Researcher: The target is 6-carboxytetrahydropterin synthase from Caudoviricetes.

Target sequence: MKKIWVTFRKAGFHRYPAAGTQGLEDVAYLAHPHRHLFHFKVAIEVFHDDREIEFHQFLNFLEAAVALNGLDYKSCEMIADDIAKIVAEKYPALYRTLEVEVSEDGECGVHAIYGISNGEVFG

Starting binder: GIADIDITVTVRAKSAKKVEKLLKAIKKAVKKSGVRDVELELKKREKGGRVRLSQSLRVPEEKAPETIHNIRRAFDFLRQHDKGLKLEIEVEDN

This is the structural model for those sequences.
């Protein structure tokens, strides 16, 4: 199995509305809007013998799609799910593996693994 | 020629919708790949908290091995990454 990957960055605003509630008092400052530079890494399975997906085109597509979809007030997990849905619709196949990493400032984030099949996301 | 691929999945009723969603996605992918007269009937039978889902696909004979392989990969992913999901699958080339 071979995957191509791209990385890019985009600024956005985030907050955690539940911060400061019971068990979360030490992160109460997260309940207010704050700015992050989000780091993205997206890797998608390719079928090697036909050069199905060109990685510069993949990068350009993802940057445009994330810009249109927006990042504000979404968790890293939600952003990863949004990306998986966008990718699944653009690159239909019977089955394809996708990995999405979304990081706040390169310091923390989510690594998500999806199966995609003809516009539907699993995982 | 044309190959008939028969998929049978047995799963707990609570997980049947997720399996049905994947079977429908596979059906759509096969339909897009060029066999226009594909008979894609999804059948359900429920018994004792388990659901048996059956689907037949018709594909060009030369594409059957790849199609079967990718169906198995898709269901292997569900089994590995959805730990509450236990399923039995049969895929037959007729």
């Amino acid at each position: 199995m071979k995957k191509i990957w791209v990385t890019f960055r985009k600024a956005g605003f985030h907050r955690y509305p539940a911060a400061g509630t019971q068990g979360l008092e030490d992160v109460a400052y997260l309940a207010h809007p704050h700015r992050h530079l989000f780091h993205f890494k997206v890797a998608i399975e390719v079928f090697h013998d036909d050069r199905e997906i060109e990685f510069h085109q993949f990068l350009n597509f993802l940057e445009a799609a994330v810009a249109l979809n927006g990042l504000d007030y979404k968790s890293c997990e939600m952003i990863a799910d949004d990306i998986a849905k966008i990718v699944a619709e653009k690159y239909p196949a019977l089955y394809r593996t996708l990995e999405v990493e979304v990081s706040e400032d390169g310091e923390c984030g989510v690594h998500a693994i999806y199966g995609i099949s003809n516009g539907e996301v699993f995982g | 020629g044309i190959a008939d691929i028969d998929i049978t999945v047995t799963v707990r009723a609570k997980s049947a919708k997720k399996v049905e969603k994947l079977l429908k996605a596979i059906k759509k992918a096969v339909k897009k790949s060029g066999v226009r007269d594909v008979e894609l009937e999804l059948k359900k039978r429920e018994k004792g908290g388990r659901v048996r889902l059956s689907q037949s696909l018709r594909v060009p004979e030369e594409k059957a091995p790849e199609t079967i392989h990718n169906i198995r990969r898709a269901f292997d992913f569900l089994r590995q990454h959805d730990k509450g999901l236990k399923l039995e699958i049969e895929v037959e080339d007729n």

Modeller: All structures here are computed, and every effect on binding is judged from those predictions rather than measured.

Researcher: Take K28M with R73Q. On the binder's first helix, K28 grazes the target's N118. On the second, R73 forms a salt bridge with target E45 and lies against Y95. Is this candidate beneficial, detrimental or neutral?

Modeller: Strongly detrimental, by prediction, and no reliable pose emerges. Glutamine has no charge to pair with E45, which may be the cause, but K28M could contribute too.

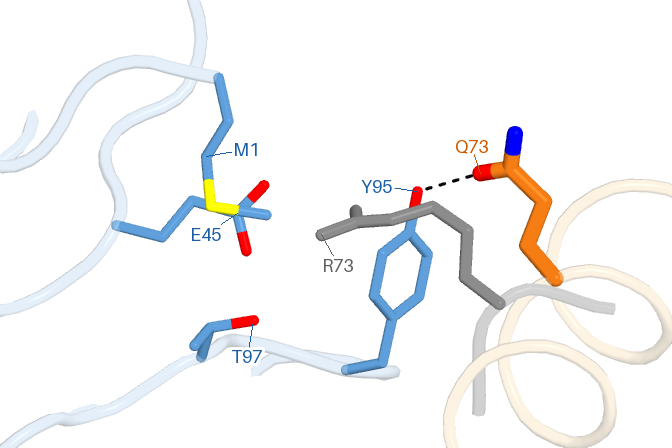
R73Q beside target M1, E45, Y95 and T97, with the old side chain gray, the new one orange and target residues blue. The close-ups each come from a single predicted structure, whose polar contacts are dashed; some don't hold up in repeat predictions, and the text doesn't count them.

Researcher: Binder L85 sits in a loop, with no steady target contact. Would binding suffer with L85I?

Modeller: No, predicted binding improves, and this becomes the parent sequence. I85 makes no steady contact either, although binder K18 now meets target F122. Any effect is presumably indirect.

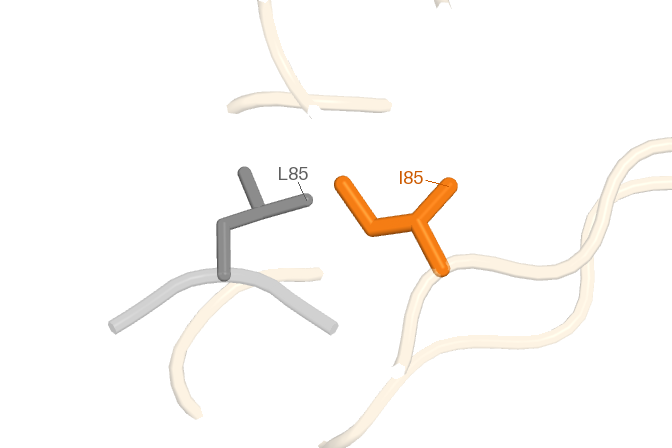
L85I, with the old binder laid onto the new pose and no target residue near enough to draw.

Researcher: On the first helix, K21 rests against target F122 and K32 hydrogen-bonds to target N118. Would K21R with K32R be a step backward?

Modeller: No, a predicted step forward, and both join the parent sequence. R21 keeps F122, forms a salt bridge with target E120 and hydrogen-bonds to the V121 backbone. R32 keeps N118 and adds packing against target P92. Arginine's longer reach and extra hydrogen-bond donors plausibly help, though I can't divide the credit.

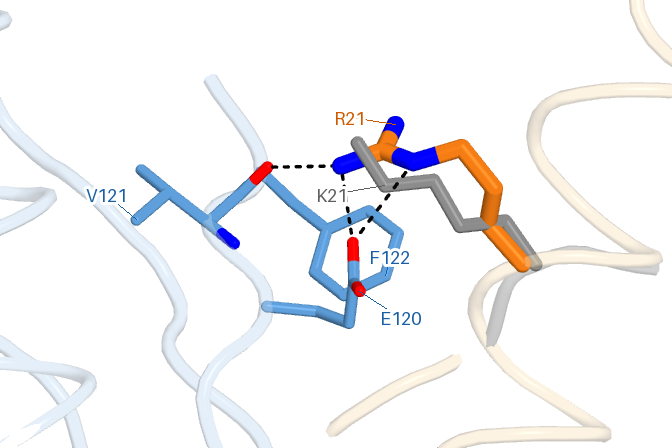
K21R with target E120, V121 and F122.

Researcher: How would you label K28L with I71V? K28 brushes target N118, and I71, on the second helix, leans on target L94.

Modeller: Very detrimental in the prediction, with no dependable pose. Valine may leave a gap beside L94, or leucine may suit position 28 less than a charged residue does.

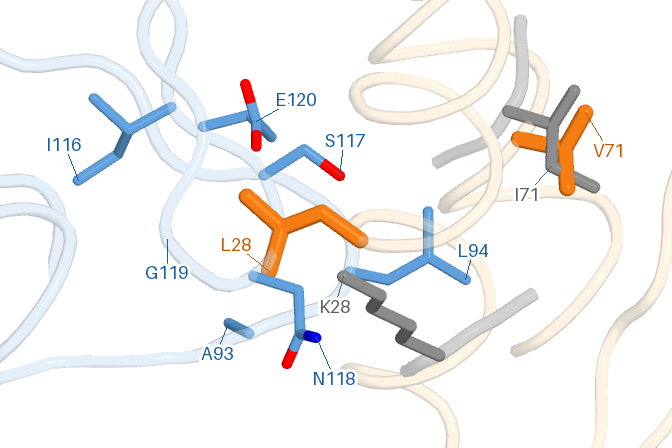
K28L and I71V laid onto the earlier design's pose, near target L94, S117, N118 and E120.

Researcher: Binder L22 touches target F122, and binder A74 touches target Y95. Would L22M with A74K hurt binding?

Modeller: Yes, predicted binding suffers badly, and the binder cannot be placed with confidence. A long, charged lysine may not fit where alanine sits close against the tyrosine, but the methionine could also be responsible.

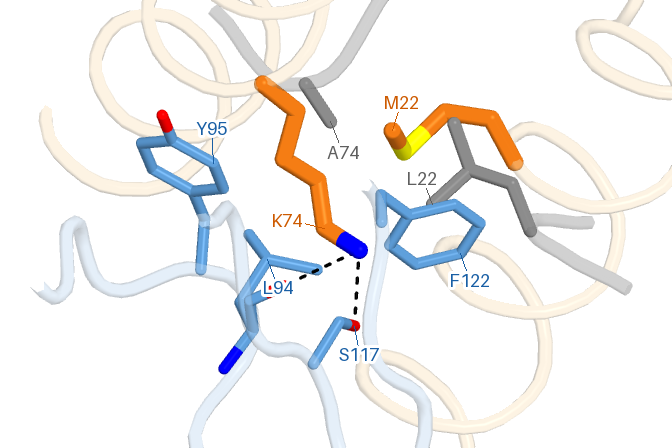
A74K and L22M among target L94, Y95, S117 and F122.

Researcher: Is R21Q with L78M a step backward? R21 engages target E120, V121 and F122, while L78 meets F122 from the second helix.

Modeller: Yes, a large one in the model. Q21 keeps only F122, M78 has no steady contact, and binder K18 loses F122. Losing both the polar links and some packing around that ring probably explains it.

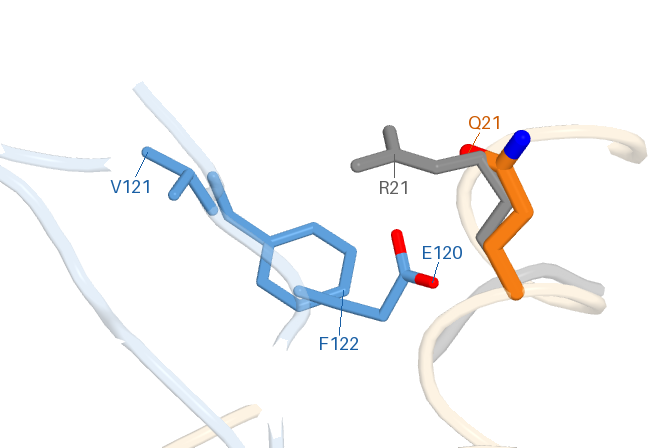
R21Q with target E120, V121 and F122.

Researcher: What label fits R21W with R32S? R21 has those same partners, and R32 contacts target P92 and N118.

Modeller: Heavily detrimental, as computed, with no trustworthy pose. Tryptophan cannot form the salt bridge, and serine is probably too short to replace arginine's contacts. Either loss might be enough.

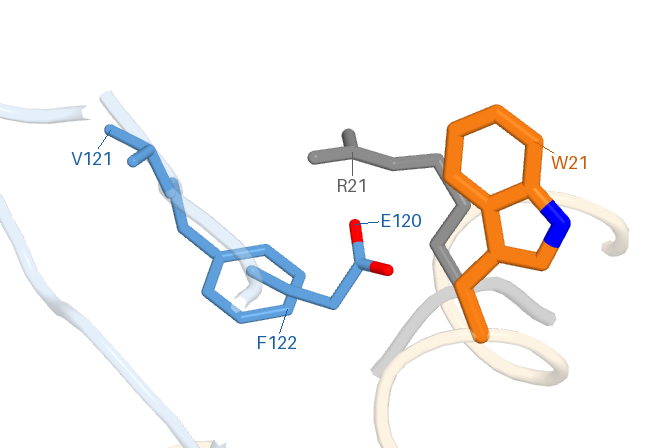
R21W alongside target E120, V121 and F122.

Researcher: A13, on the first helix, has no steady target contact. N70, on the second, only skims target L94 and Y95. Would binding suffer with A13K and N70L?

Modeller: No, it is predicted to improve, and both enter the parent sequence. L70 packs against target F47 and L94, while K13 stays off the interface. Binder T67 also gains L94, and R73 gains a hydrogen bond to target T97. Leucine matching a hydrophobic patch is the likely reason, although it isn't tested alone.

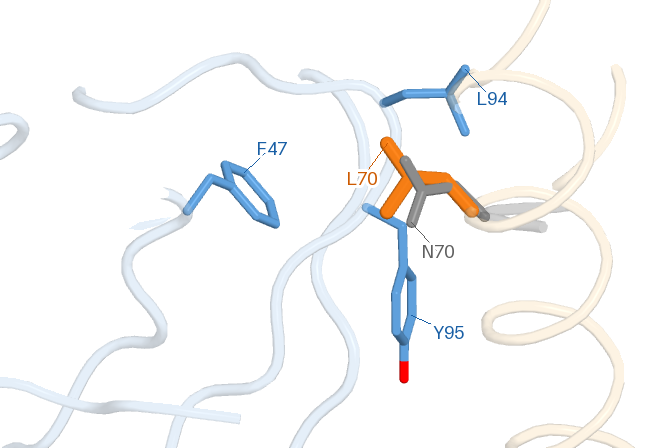
N70L with target F47, L94 and Y95.

Researcher: K47 and R58 lie on the binder's second and third strands, neither in steady contact with the target. Would K47Y with R58D set us back?

Modeller: No, the prediction more or less stands still, so the parent sequence stays. Neither new residue engages the target, and binder T67 loses its contact with target L94 at no evident cost.

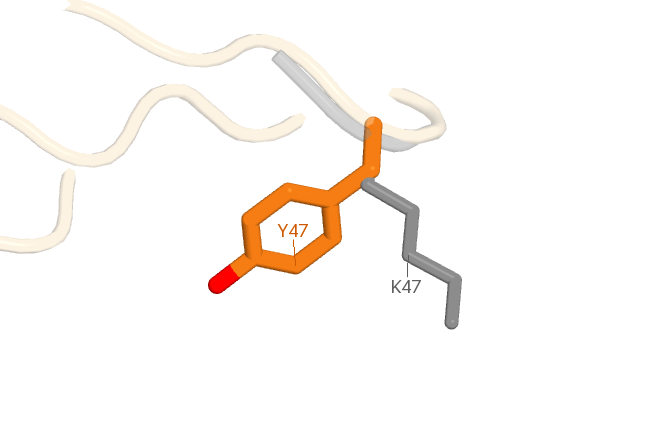
K47Y, with no target residue close enough to show.

Researcher: Which label goes to K31E with G84D? K31 is on the first helix and G84 in a loop, both without steady target contacts.

Modeller: Neutral, by prediction, so they aren't kept. Both acids remain off the interface, which is probably why the charge change matters little.

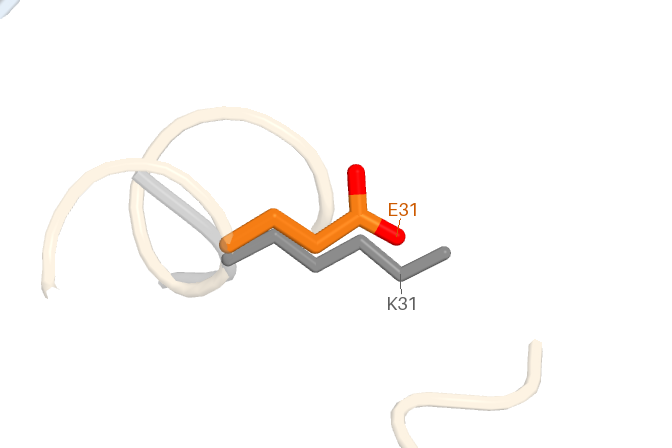
K31E, with no target residue within drawing range.

Researcher: Binder L22 rests on target F122. Binder F77 spans target I113, Y114, G115, F122 and G123. Would binding suffer with L22V and F77L?

Modeller: Yes, severely in the model, and the pose shifts. V22 still touches F122, but L77 retains only F122 and G123. Binder A25 and I26 move against F122, and K28 against E120, while R21 loses its polar links and K18 loses F122. Leucine probably cannot cover the target strand as the flat ring does, though the shorter valine may share the blame.

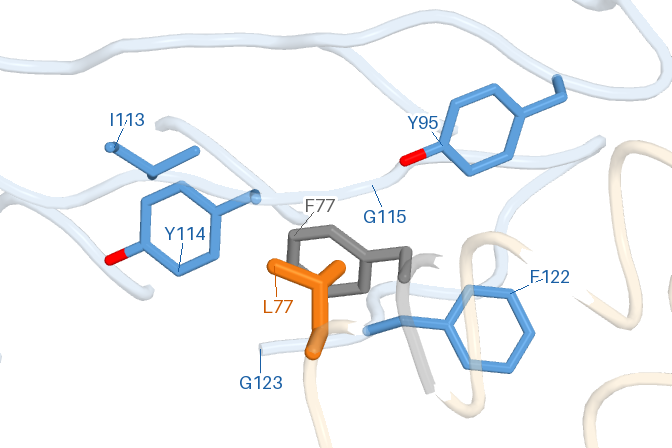
F77L with target Y95, I113, Y114, G115, F122 and G123.

Researcher: Binder I71 now makes only slight contact with target L94. Is I71Q alone a step backward?

Modeller: Yes, predicted binding is far worse, with no convincing pose. So light a contact doesn't explain that. Isoleucine may support the binder's own hydrophobic packing, which a polar glutamine, and perhaps the smaller valine earlier, would disturb.

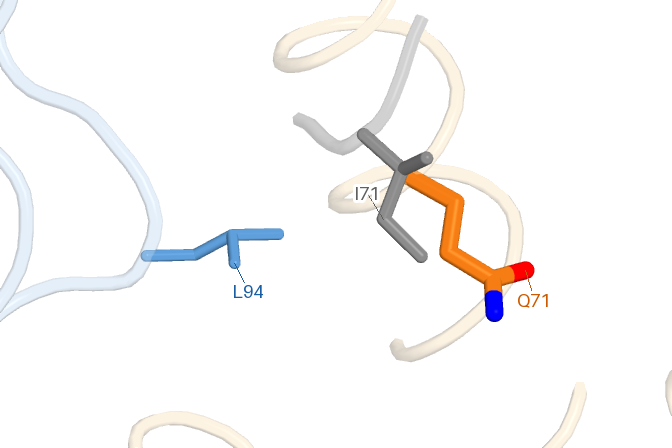
I71Q beside target L94.

Researcher: E46, on the binder's second strand, has no steady target contact. Is E46D beneficial, detrimental or neutral?

Modeller: Predicted neutral, leaving the parent sequence unchanged. Aspartate keeps the charge and likewise stays clear of the target.

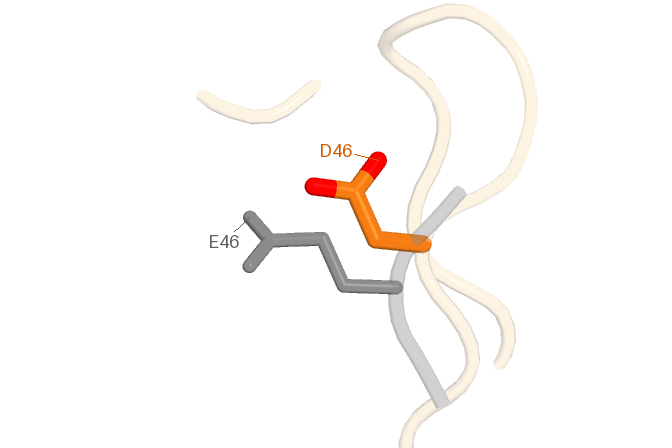
E46D, with no target residue near enough to appear.

Researcher: Binder A25 sits against target S117 and E120, and binder L70 against target F47 and L94. Would A25T with L70W weaken binding?

Modeller: Yes, greatly, according to the prediction, which finds no reliable pose. Both substitutions add bulk at existing contacts, so crowding is plausible at either site.

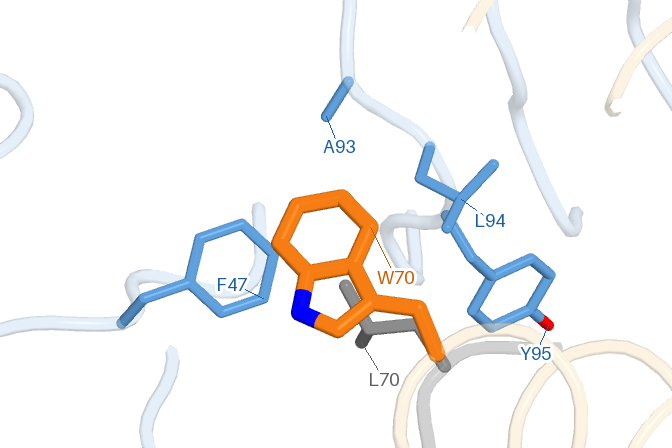
L70W among target F47, A93, L94 and Y95.

Researcher: Would R32D with L70F be a step backward? R32 contacts target P92 and N118, and L70 covers target F47 and L94.

Modeller: Yes, modelled binding worsens sharply. F70 keeps both partners and adds target Y95, but D32 loses P92 and the hydrogen bond, only brushing N118. That points toward the short, acidic aspartate, without clearing phenylalanine.

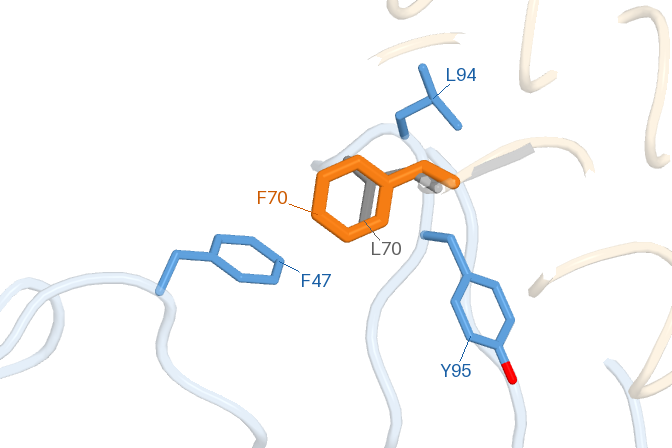
L70F with target F47, L94 and Y95.

Researcher: Binder D82 is a loop residue with no steady target contact. What label does D82Y get?

Modeller: Detrimental in the prediction, though less severely. Y82 makes no steady contact, yet binder K18 loses target F122. A change in the loop's shape is possible, but the contacts don't establish a cause.

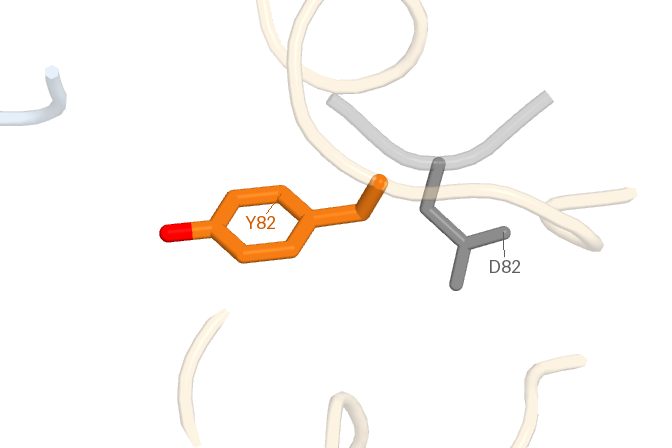
D82Y, with no target residue close enough to draw.

Researcher: On the second helix, L70 touches target F47 and L94, while F75 has no steady target contact. Would binding suffer with L70N and F75L?

Modeller: Yes, predicted binding drops. N70 touches L94 but loses F47, and L75 stays off the interface. This fits a preference for leucine at 70, although F75L could also affect the binder's own packing.

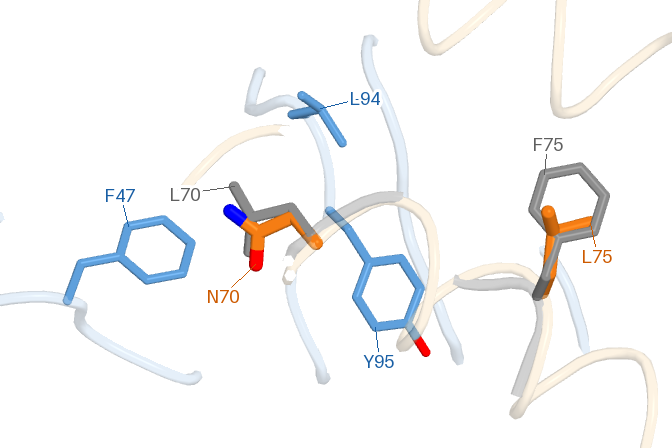
L70N and F75L, with target F47, L94 and Y95.

Researcher: Which design comes out best overall?

Modeller: The parent sequence carrying A13K, K21R, K32R, N70L and L85I. Its predicted binding is far better than the starting binder's, and its modelled interface is confident.

Final binder: GIADIDITVTVRKKSAKKVERLLKAIKKAVKRSGVRDVELELKKREKGGRVRLSQSLRVPEEKAPETIHLIRRAFDFLRQHDKGIKLEIEVEDN

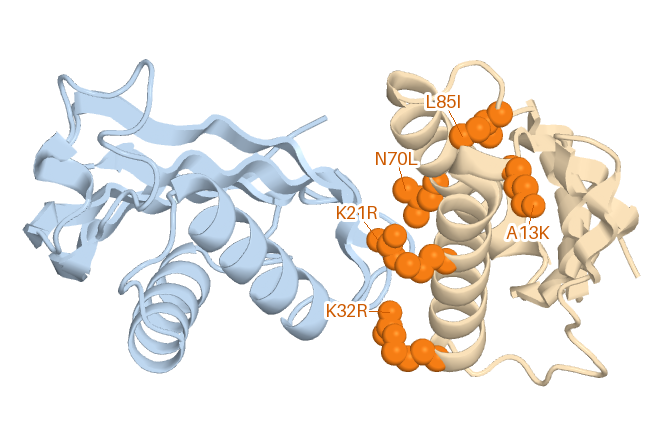
The whole final complex, with the target pale blue, the binder pale orange and side chains that differ from the start as orange spheres.

Researcher: What does this target want from a binder?

Modeller: The predictions favor two helices covering the hydrophobic surfaces around target F122 and L94. Binder K18, R21, L22, F77 and L78 gather around F122, with the aromatic F77 extending across target I113 to G115. Binder I26, A29, T67 and L70 meet L94, and leucine at 70 also reaches target F47.

They also favor long, positive side chains alongside that packing: binder R21 for target E120 and V121, R32 for P92 and N118, and R73 for E45 and T97. Small alanines appear to suit binder positions 25 and 74, where the helices lie close to the target.

The predictions argue against replacing those arginines with neutral or acidic residues, enlarging those alanines, shrinking F77 or putting an aromatic ring at 70. These warnings come from paired substitutions, so each is tentative. The single substitutions argue more directly for keeping I71 over glutamine and D82 over tyrosine, and for isoleucine at 85, even though these positions make little or no contact with the target.